Designing a Minibinder for an Archaeal Ferritin-like Protein

The target was an archaeal protein containing a ferritin-like diiron domain. Its binding site combined a helical surface, where hydrophobic side chains lay among charged ones, with neighboring loops. The binder was a helical miniprotein of 64 residues.

Target sequence: MEVVENLKEAIKGETEARKKYELFANKAEEERYKEIARLFRTISYAESIHIKNHLKALSKITESEADLNNIVSINEEEIKKKVDSTRNNLIQSISGETYEFKKMYKSFMKNAQKEEIFLAEFTFELARGAEKIHSKLFIDYLKKLDKDKAIEDIDLYMCEICGNVELREPPDVCPNCDHDKRFFKKM

Starting binder sequence: MELSEEERAFRKALRRVFEAFLDSGYGEESADREERREIADSIADLLEKGRLKEARRLARKLLF

A model of the two together, with the target as the first chain:
Amino acid sequence: MEVVENLKEAIKGETEARKKYELFANKAEEERYKEIARLFRTISYAESIHIKNHLKALSKITESEADLNNIVSINEEEIKKKVDSTRNNLIQSISGETYEFKKMYKSFMKNAQKEEIFLAEFTFELARGAEKIHSKLFIDYLKKLDKDKAIEDIDLYMCEICGNVELREPPDVCPNCDHDKRFFKKM
Amino acid sequence: MELSEEERAFRKALRRVFEAFLDSGYGEESADREERREIADSIADLLEKGRLKEARRLARKLLF
Repeated sequence: MEVVENLKEAIKGETEARKKYELFANKAEEERYKEIARLFRTISYAESIHIKNHLKALSKITESEADLNNIVSINEEEIKKKVDSTRNNLIQSISGETYEFKKMYKSFMKNAQKEEIFLAEFTFELARGAEKIHSKLFIDYLKKLDKDKAIEDIDLYMCEICGNVELREPPDVCPNCDHDKRFFKKM
Repeated sequence: MELSEEERAFRKALRRVFEAFLDSGYGEESADREERREIADSIADLLEKGRLKEARRLARKLLF
């Protein structure tokens, strides 16, 4: 099934992104960009939500327990080489998140629809919606950095169902996954 | 009202997903058992009425 390979590819990409954003957060902290570091840590955690959802879908579809260690072998040294200035890390992150929601997940959803595998379609759709939101946040923070504007010390809330990120307060209902505000975690 | 071939295929696939929910406990992390049952009943009602987009959205919520 093409969808099984799409799930494995998504899990690999999300695992690499999670590690990359963890390292970008450390770099932002070193460069004294505390609020940008918090954003990277928040979105790194959101990637874990996507990984969890994809693994659950894969396990159900293959009727076996999917194990992350058997699917993904990441090259941490190659990921470390991608760490640059925080400004360039934001640019990299925008590019990666935009590719994921505009190309990768769009394609994977089409395959899942064609094969009539709703679990895969839904986990791709939830991740895609979150990636679009993440891209917008990275763009906003980059613009503030480029304008030499102080980034406001505000609370971030992340939906533990889908990885959507909201500023200041959680909405009554997550606009990405439709679950109520109780699933938002303060980051 | 007569359902299109696409609508019938979607309803068939969604019923399988609904049955898997009842058998496996899938989605229990996001909702308790009673809430999941209420969502499942709503999905069945929406499918009966031909309201596919709404049923699909609830099915996603049920499963995740």

All structures were computed, and every statement about binding is a prediction drawn from a modeled interface rather than a measurement.

In the starting design, the binder's first helix lay against target Phe118. Its third helix and terminal Phe64 covered target Leu119, Phe122 and Leu126, while its arginines paired with target Glu121, Glu125 and Asp178. Each trial was made from, and compared with, the best design so far, called the current lead.

Trial 1. Leu14Phe, in the first helix, was predicted to leave binding essentially unchanged. The leucine had only grazed target Phe118, whereas the phenylalanine packed against it. The added contact brought no evident benefit, and the starting design remained the current lead.

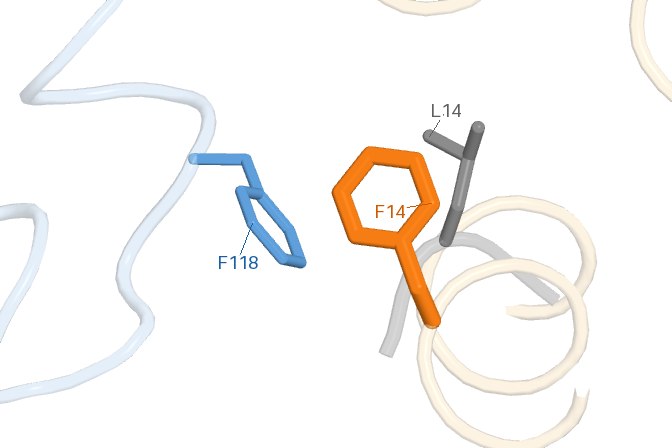
Leu14Phe is shown near target Phe118 with the old binder laid onto the new pose; in the close-ups, the old side chain is gray, the new one orange and target residues blue. These views use one predicted model apiece and draw its polar contacts as dashes; some don't hold up in repeat predictions, and the text doesn't count them.

Trial 2. Ala9Val, also in the first helix, was computed to be neutral. The alanine had made marginal contact with target Glu116, and the valine found no consistent partner, as might be expected at the edge of an interface. A hydrogen bond appeared between the backbone of binder Ser30 and target Arg182, but the substitution was not kept.

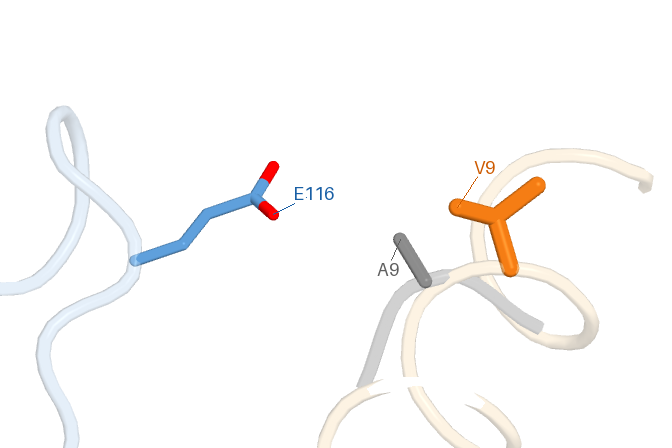
Ala9Val is shown with target Glu116.

Trial 3. Arg56Leu/Lys61Pro, in the third helix, was predicted to destabilize the complex severely. Binder Arg56 had formed salt bridges with target Glu121 and Glu125 and rested on Phe122. Binder Lys61 had lain against target Asp178 and His179, hydrogen bonding to the latter through its backbone. The variant could not be placed reliably on the target. Leucine removed a charge and proline may have distorted the helix, but their effects could not be separated. Both were discarded.

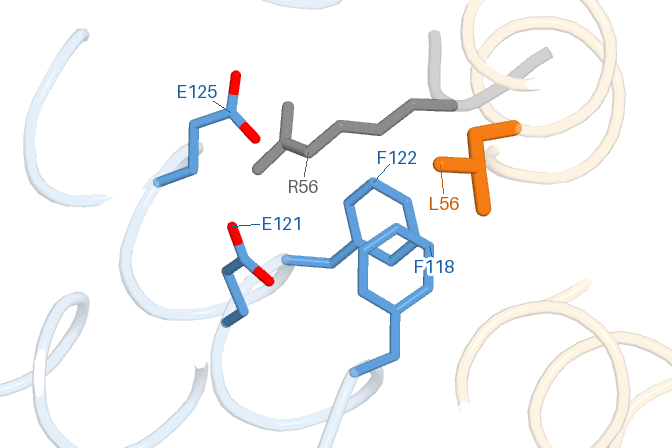
Arg56Leu is shown with target Phe118, Glu121, Phe122 and Glu125.

Trial 4. Ser24Asp/Ala59Phe gave a predicted gain in binding. In the loop after the binder's first helix, Ser24 had scarcely reached target Lys60, while the aspartate formed a salt bridge with it. In the third helix, Ala59 had touched only target Phe122, while the phenylalanine spanned Phe118 and Phe122. The backbone of binder Ser30 also bonded to target Arg182. Charge pairing, broader aromatic packing or both could have accounted for the gain, and the double variant became the current lead.

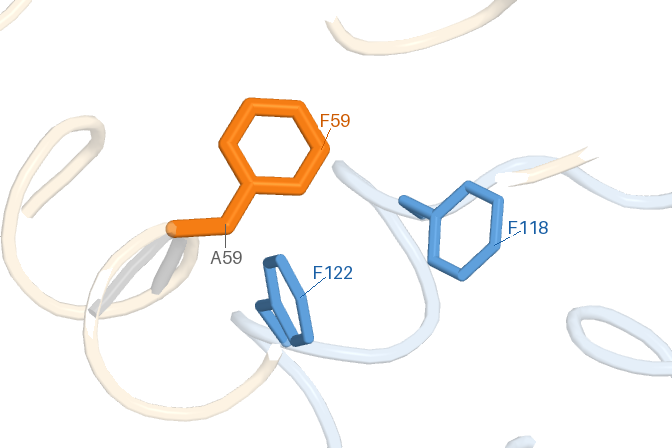
Ala59Phe is shown with target Phe118 and Phe122.

Trial 5. Leu63His, near the end of the third helix, was computed to be strongly unfavorable. The leucine had sat against target Leu119 and Phe122, and with histidine the model gave no dependable binding arrangement. A polar ring was probably a poor match for this hydrophobic surface, where it would lose water without an obvious hydrogen-bonding partner. Leu63 was retained.

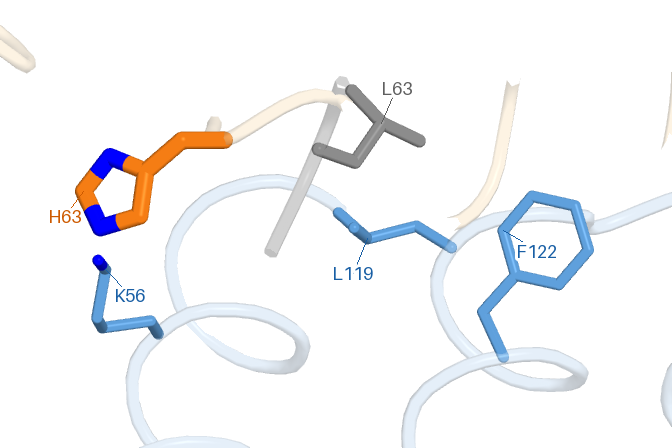
Leu63His, laid onto the earlier design's pose, is shown with target Lys56, Leu119 and Phe122.

Trial 6. Ala31Leu, in the loop before the second helix, was predicted to strengthen binding. The alanine had only brushed target Arg182, but the leucine reached the rings of target His179 and Phe183. The backbone of binder Leu63 also gained a hydrogen bond to target Lys56. The longer nonpolar side chain apparently covered surface that alanine had left open, and it was carried forward in the current lead.

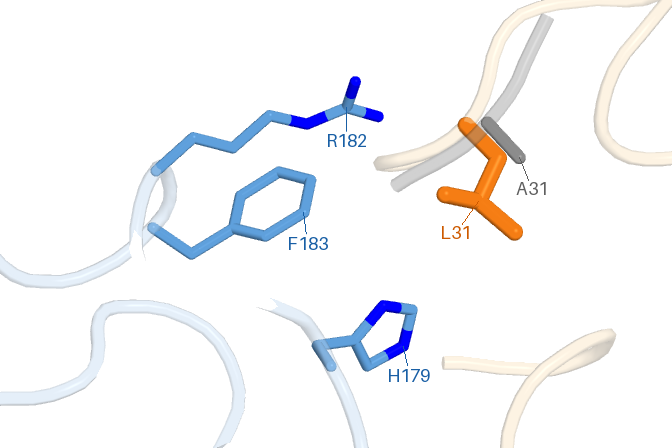
Ala31Leu is shown with target His179, Arg182 and Phe183.

Trial 7. Phe64His, at the binder's C terminus, produced a large predicted loss. The phenylalanine had contacted target Asn53, Lys56, Leu119, Phe122, Thr123 and Leu126, whereas the histidine variant had no well-defined position on the target. Although histidine is also aromatic, it is smaller and more polar, and it probably could not fill this largely nonpolar site as well. The current lead stood.

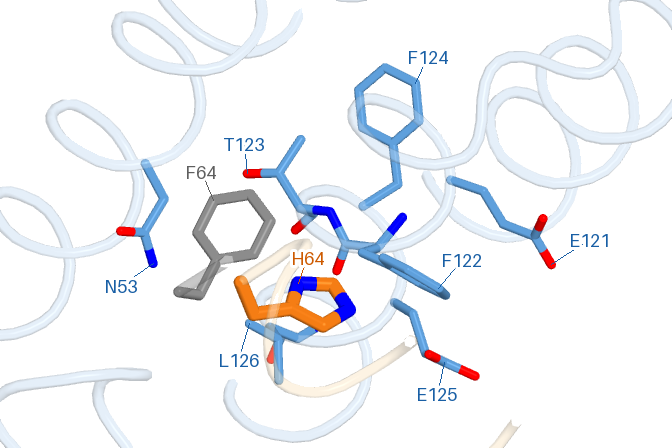
Phe64His, laid onto the earlier design's pose, is shown with target residues including Asn53, Phe122, Thr123 and Leu126.

Trial 8. Ala13Phe/Glu35Tyr was predicted to weaken binding greatly. In the first helix, Ala13 had fitted against target Phe118, but the phenylalanine held no stable contact. In the second helix, Glu35 had formed a salt bridge with target Arg182, which the tyrosine merely grazed. Binder Ala9 and Phe10 also lost their contacts with target Glu116 and Phe118, respectively, and new contacts at binder Gly27, Glu28 and Lys61 did not compensate. Displacement of the first helix and loss of the charge pair were both plausible causes. Neither substitution was kept.

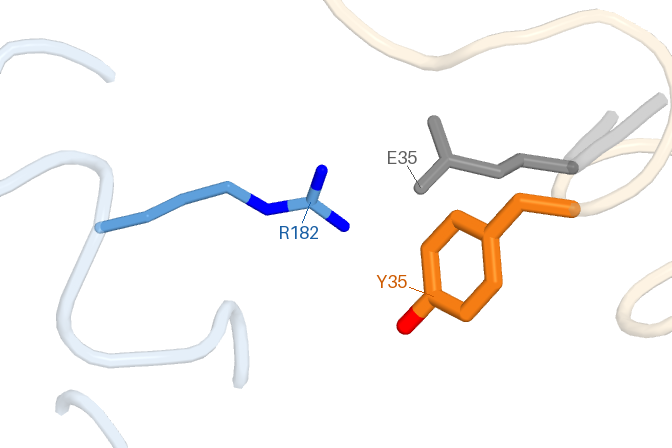
Glu35Tyr is shown with target Arg182.

Trial 9. For Arg60Pro, in the third helix, the predicted loss was large. The arginine had lain along target Phe122, Glu125 and Leu126, formed salt bridges with Glu125 and Asp178, and hydrogen bonded to the backbone of Asn176. The proline variant could not be docked with any certainty. Proline lacks the reach and charge for these interactions and may also have disrupted the helix, so Arg60 stayed.

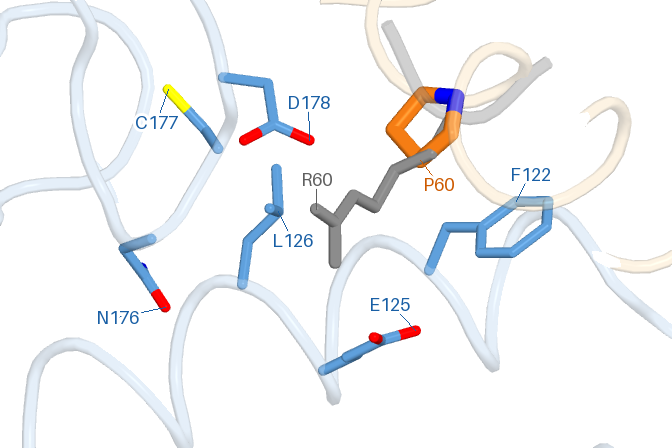
Arg60Pro is shown with target Phe122, Glu125, Leu126, Asn176, Cys177 and Asp178.

Trial 10. Glu35Gln, in the second helix, was computed to be unfavorable. The salt bridge to target Arg182 disappeared, the glutamine made no lasting contact, and binder Leu31 lost its contact with target His179. Because glutamine is nearly the same size as glutamate, the result suggested that the negative charge mattered. The current lead kept Glu35.

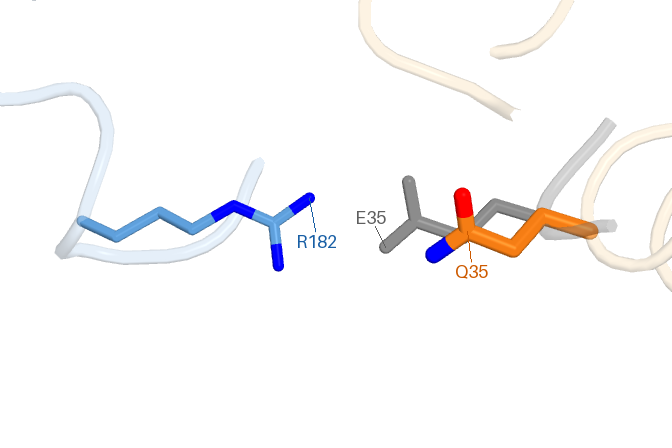
Glu35Gln is shown with target Arg182.

Trial 11. Arg56Asp, in the third helix, was predicted to destabilize the complex sharply. The arginine had paired with target Glu121 and Glu125 while leaning on Phe122, and the aspartate variant yielded no trustworthy model of the complex. A short acidic side chain would likely repel those glutamates and give up the packing. The substitution was rejected, but it showed that changing position 56 alone could cause a predicted loss like that of trial 3.

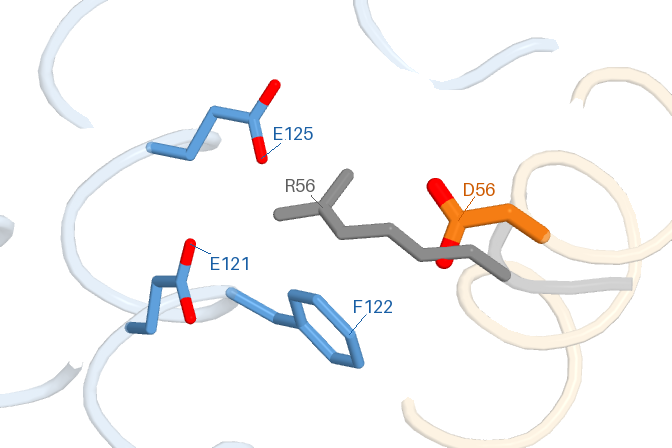
Arg56Asp is shown with target Glu121, Phe122 and Glu125.

Trial 12. Val17Asn, in the first helix, gave a large predicted gain. The valine had touched target Phe118 in the starting design but made no persistent contact in the current lead. The asparagine hydrogen bonded to the backbone of target Glu116 and Phe118 and packed against the latter. Its neighbors adjusted: binder Leu14 settled on Phe118, Ala13 moved from Phe118 to Glu116, and Arg16 formed a salt bridge with Glu116. Binder Ala9 left target Glu116, and binder Arg60 kept its salt bridge to target Glu125 with less packing. The amide, able both to donate and to accept hydrogen bonds, probably anchored the helix to exposed backbone as valine could not. This variant became the current lead.

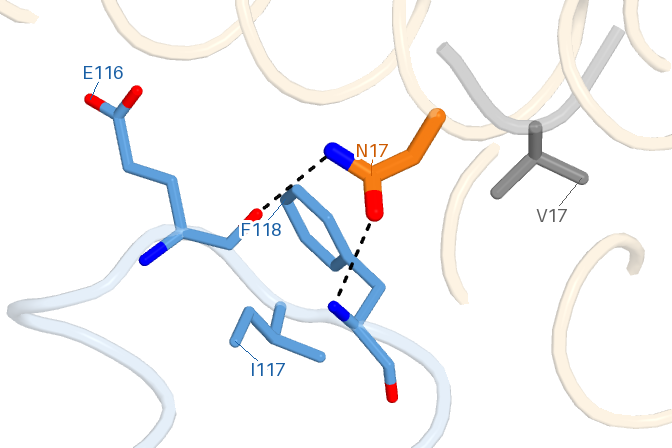
Val17Asn is shown with target Glu116, Ile117 and Phe118, with the old binder laid onto the new pose.

Trial 13. Tyr26Val/Arg60Ile was computed to be highly unfavorable. In the binder's loop, Tyr26 had contacted target Lys56, Lys60 and Leu119 and hydrogen bonded to the backbone of Ala57, whereas valine only skimmed Lys56. In the third helix, isoleucine preserved the packing of Arg60 on target Phe122 and Leu126 but lost its polar bonds to Glu125, Asn176 and Asp178. The first helix also gave up several contacts gained in trial 12. Either substitution could have been responsible, and both were dropped.

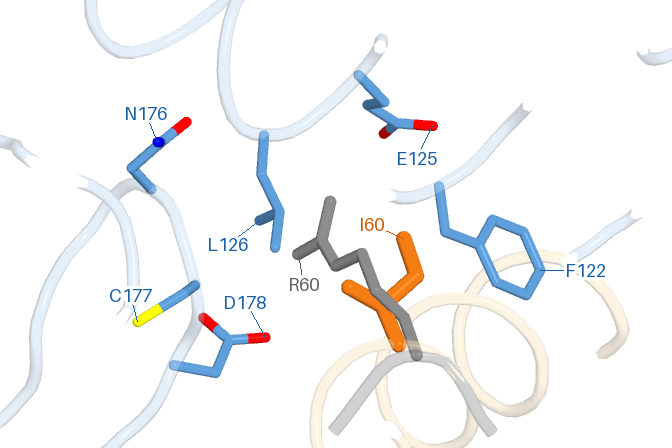
Arg60Ile is shown with target Phe122, Glu125, Leu126, Asn176, Cys177 and Asp178.

Trial 14. Glu35Tyr, this time alone, was predicted to weaken binding substantially. The tyrosine exchanged the salt bridge to target Arg182 for packing and a hydrogen bond with His179. Binder Leu31 and Leu63 gained contacts, but Phe21 came away from target Lys60 and Leu119, and binder Tyr26 lost its hydrogen bond to target Ala57. As with glutamine, the missing charge was a likely cause, and the bulky ring may also have shifted the binder. The current lead was unchanged.

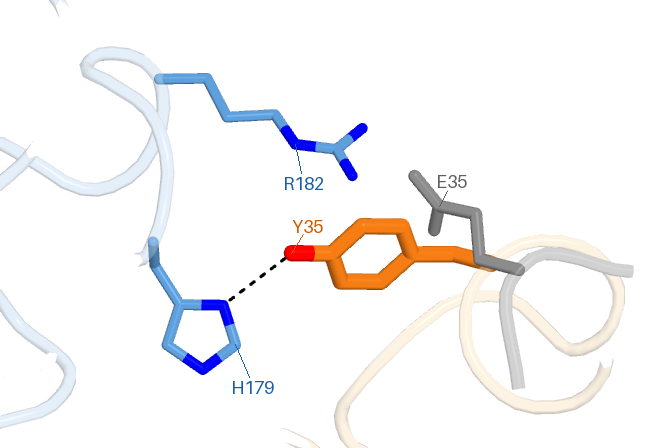
Glu35Tyr is shown with target His179 and Arg182.

Trial 15. Phe64Leu, at the C terminus, led to a predicted loss of binding. Leucine still contacted target Asn53, Phe122, Thr123 and Leu126, but no longer Leu119. Binder Tyr26 also lost its packing on target Lys56 and its hydrogen bond to Ala57. The penalty was milder than with histidine, suggesting that this site needed both hydrophobicity and the size of a phenyl ring. Phe64 was retained.

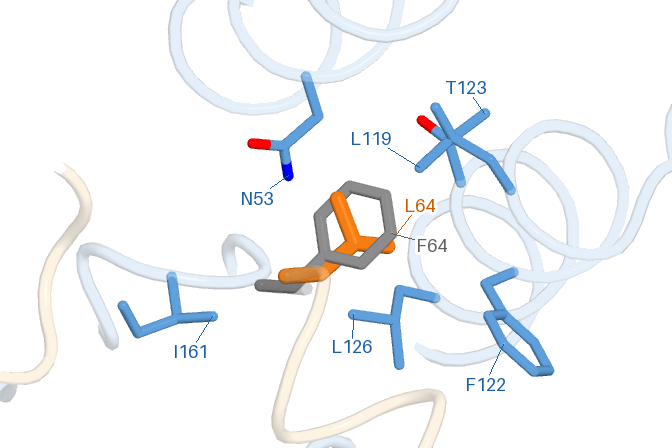
Phe64Leu is shown with target residues including Asn53, Leu119, Phe122, Thr123 and Leu126.

Trial 16. Phe10Arg/Phe64Met was predicted to destabilize the complex markedly. Phe10, in the first helix, had rested on target Phe118, and the terminal Phe64 had occupied the site around target Leu119, Phe122 and Leu126. With both rings gone, the binder's placement became uncertain. A charge beside Phe118 or a flexible chain in place of the terminal ring could each have contributed, and the pair was not adopted.

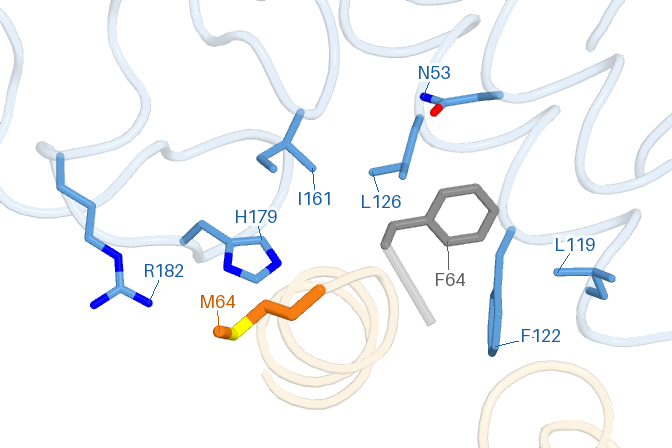
Phe64Met, laid onto the earlier design's pose, is shown with target residues including Asn53, Leu119, Phe122 and Leu126.

The best design overall was that of trial 12, which carried Val17Asn/Ser24Asp/Ala31Leu/Ala59Phe. It was predicted to bind far more strongly than the starting design, and its interface was modeled with confidence.

Final binder sequence: MELSEEERAFRKALRRNFEAFLDDGYGEESLDREERREIADSIADLLEKGRLKEARRLFRKLLF

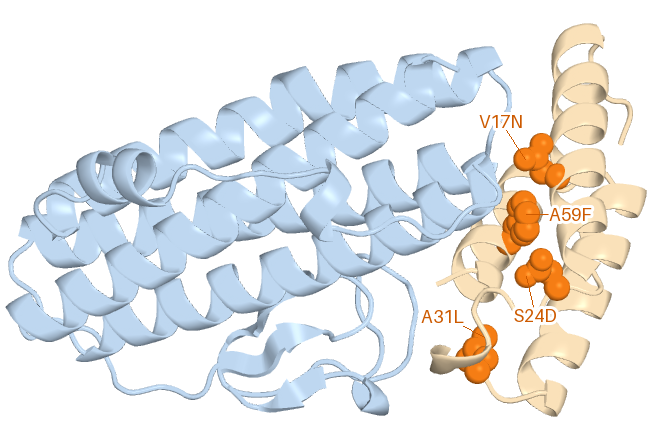
The final complex is shown with the target in pale blue, the binder in pale orange and the side chains that differ from the start as orange spheres.

Taken together, the predictions favored a hydrophobic center, with binder Leu63 and Phe64 covering target Leu119 and Phe122, and a nonpolar side chain such as Leu31 reaching target His179. Around it they favored complementary charges: binder Arg56 and Arg60 against the acidic patch of target Glu121, Glu125 and Asp178, and binder Glu35 against target Arg182. The largest predicted gain came from a small amide at binder position 17, bonded to the target backbone at Glu116 and Phe118. Binder Asp24 facing target Lys60 and binder Phe59 spanning target Phe118 and Phe122 were favored as a pair. The predictions argued against histidine at binder positions 63 and 64, a smaller side chain at 64, proline at 60, and removing or reversing the charges at 35 and 56.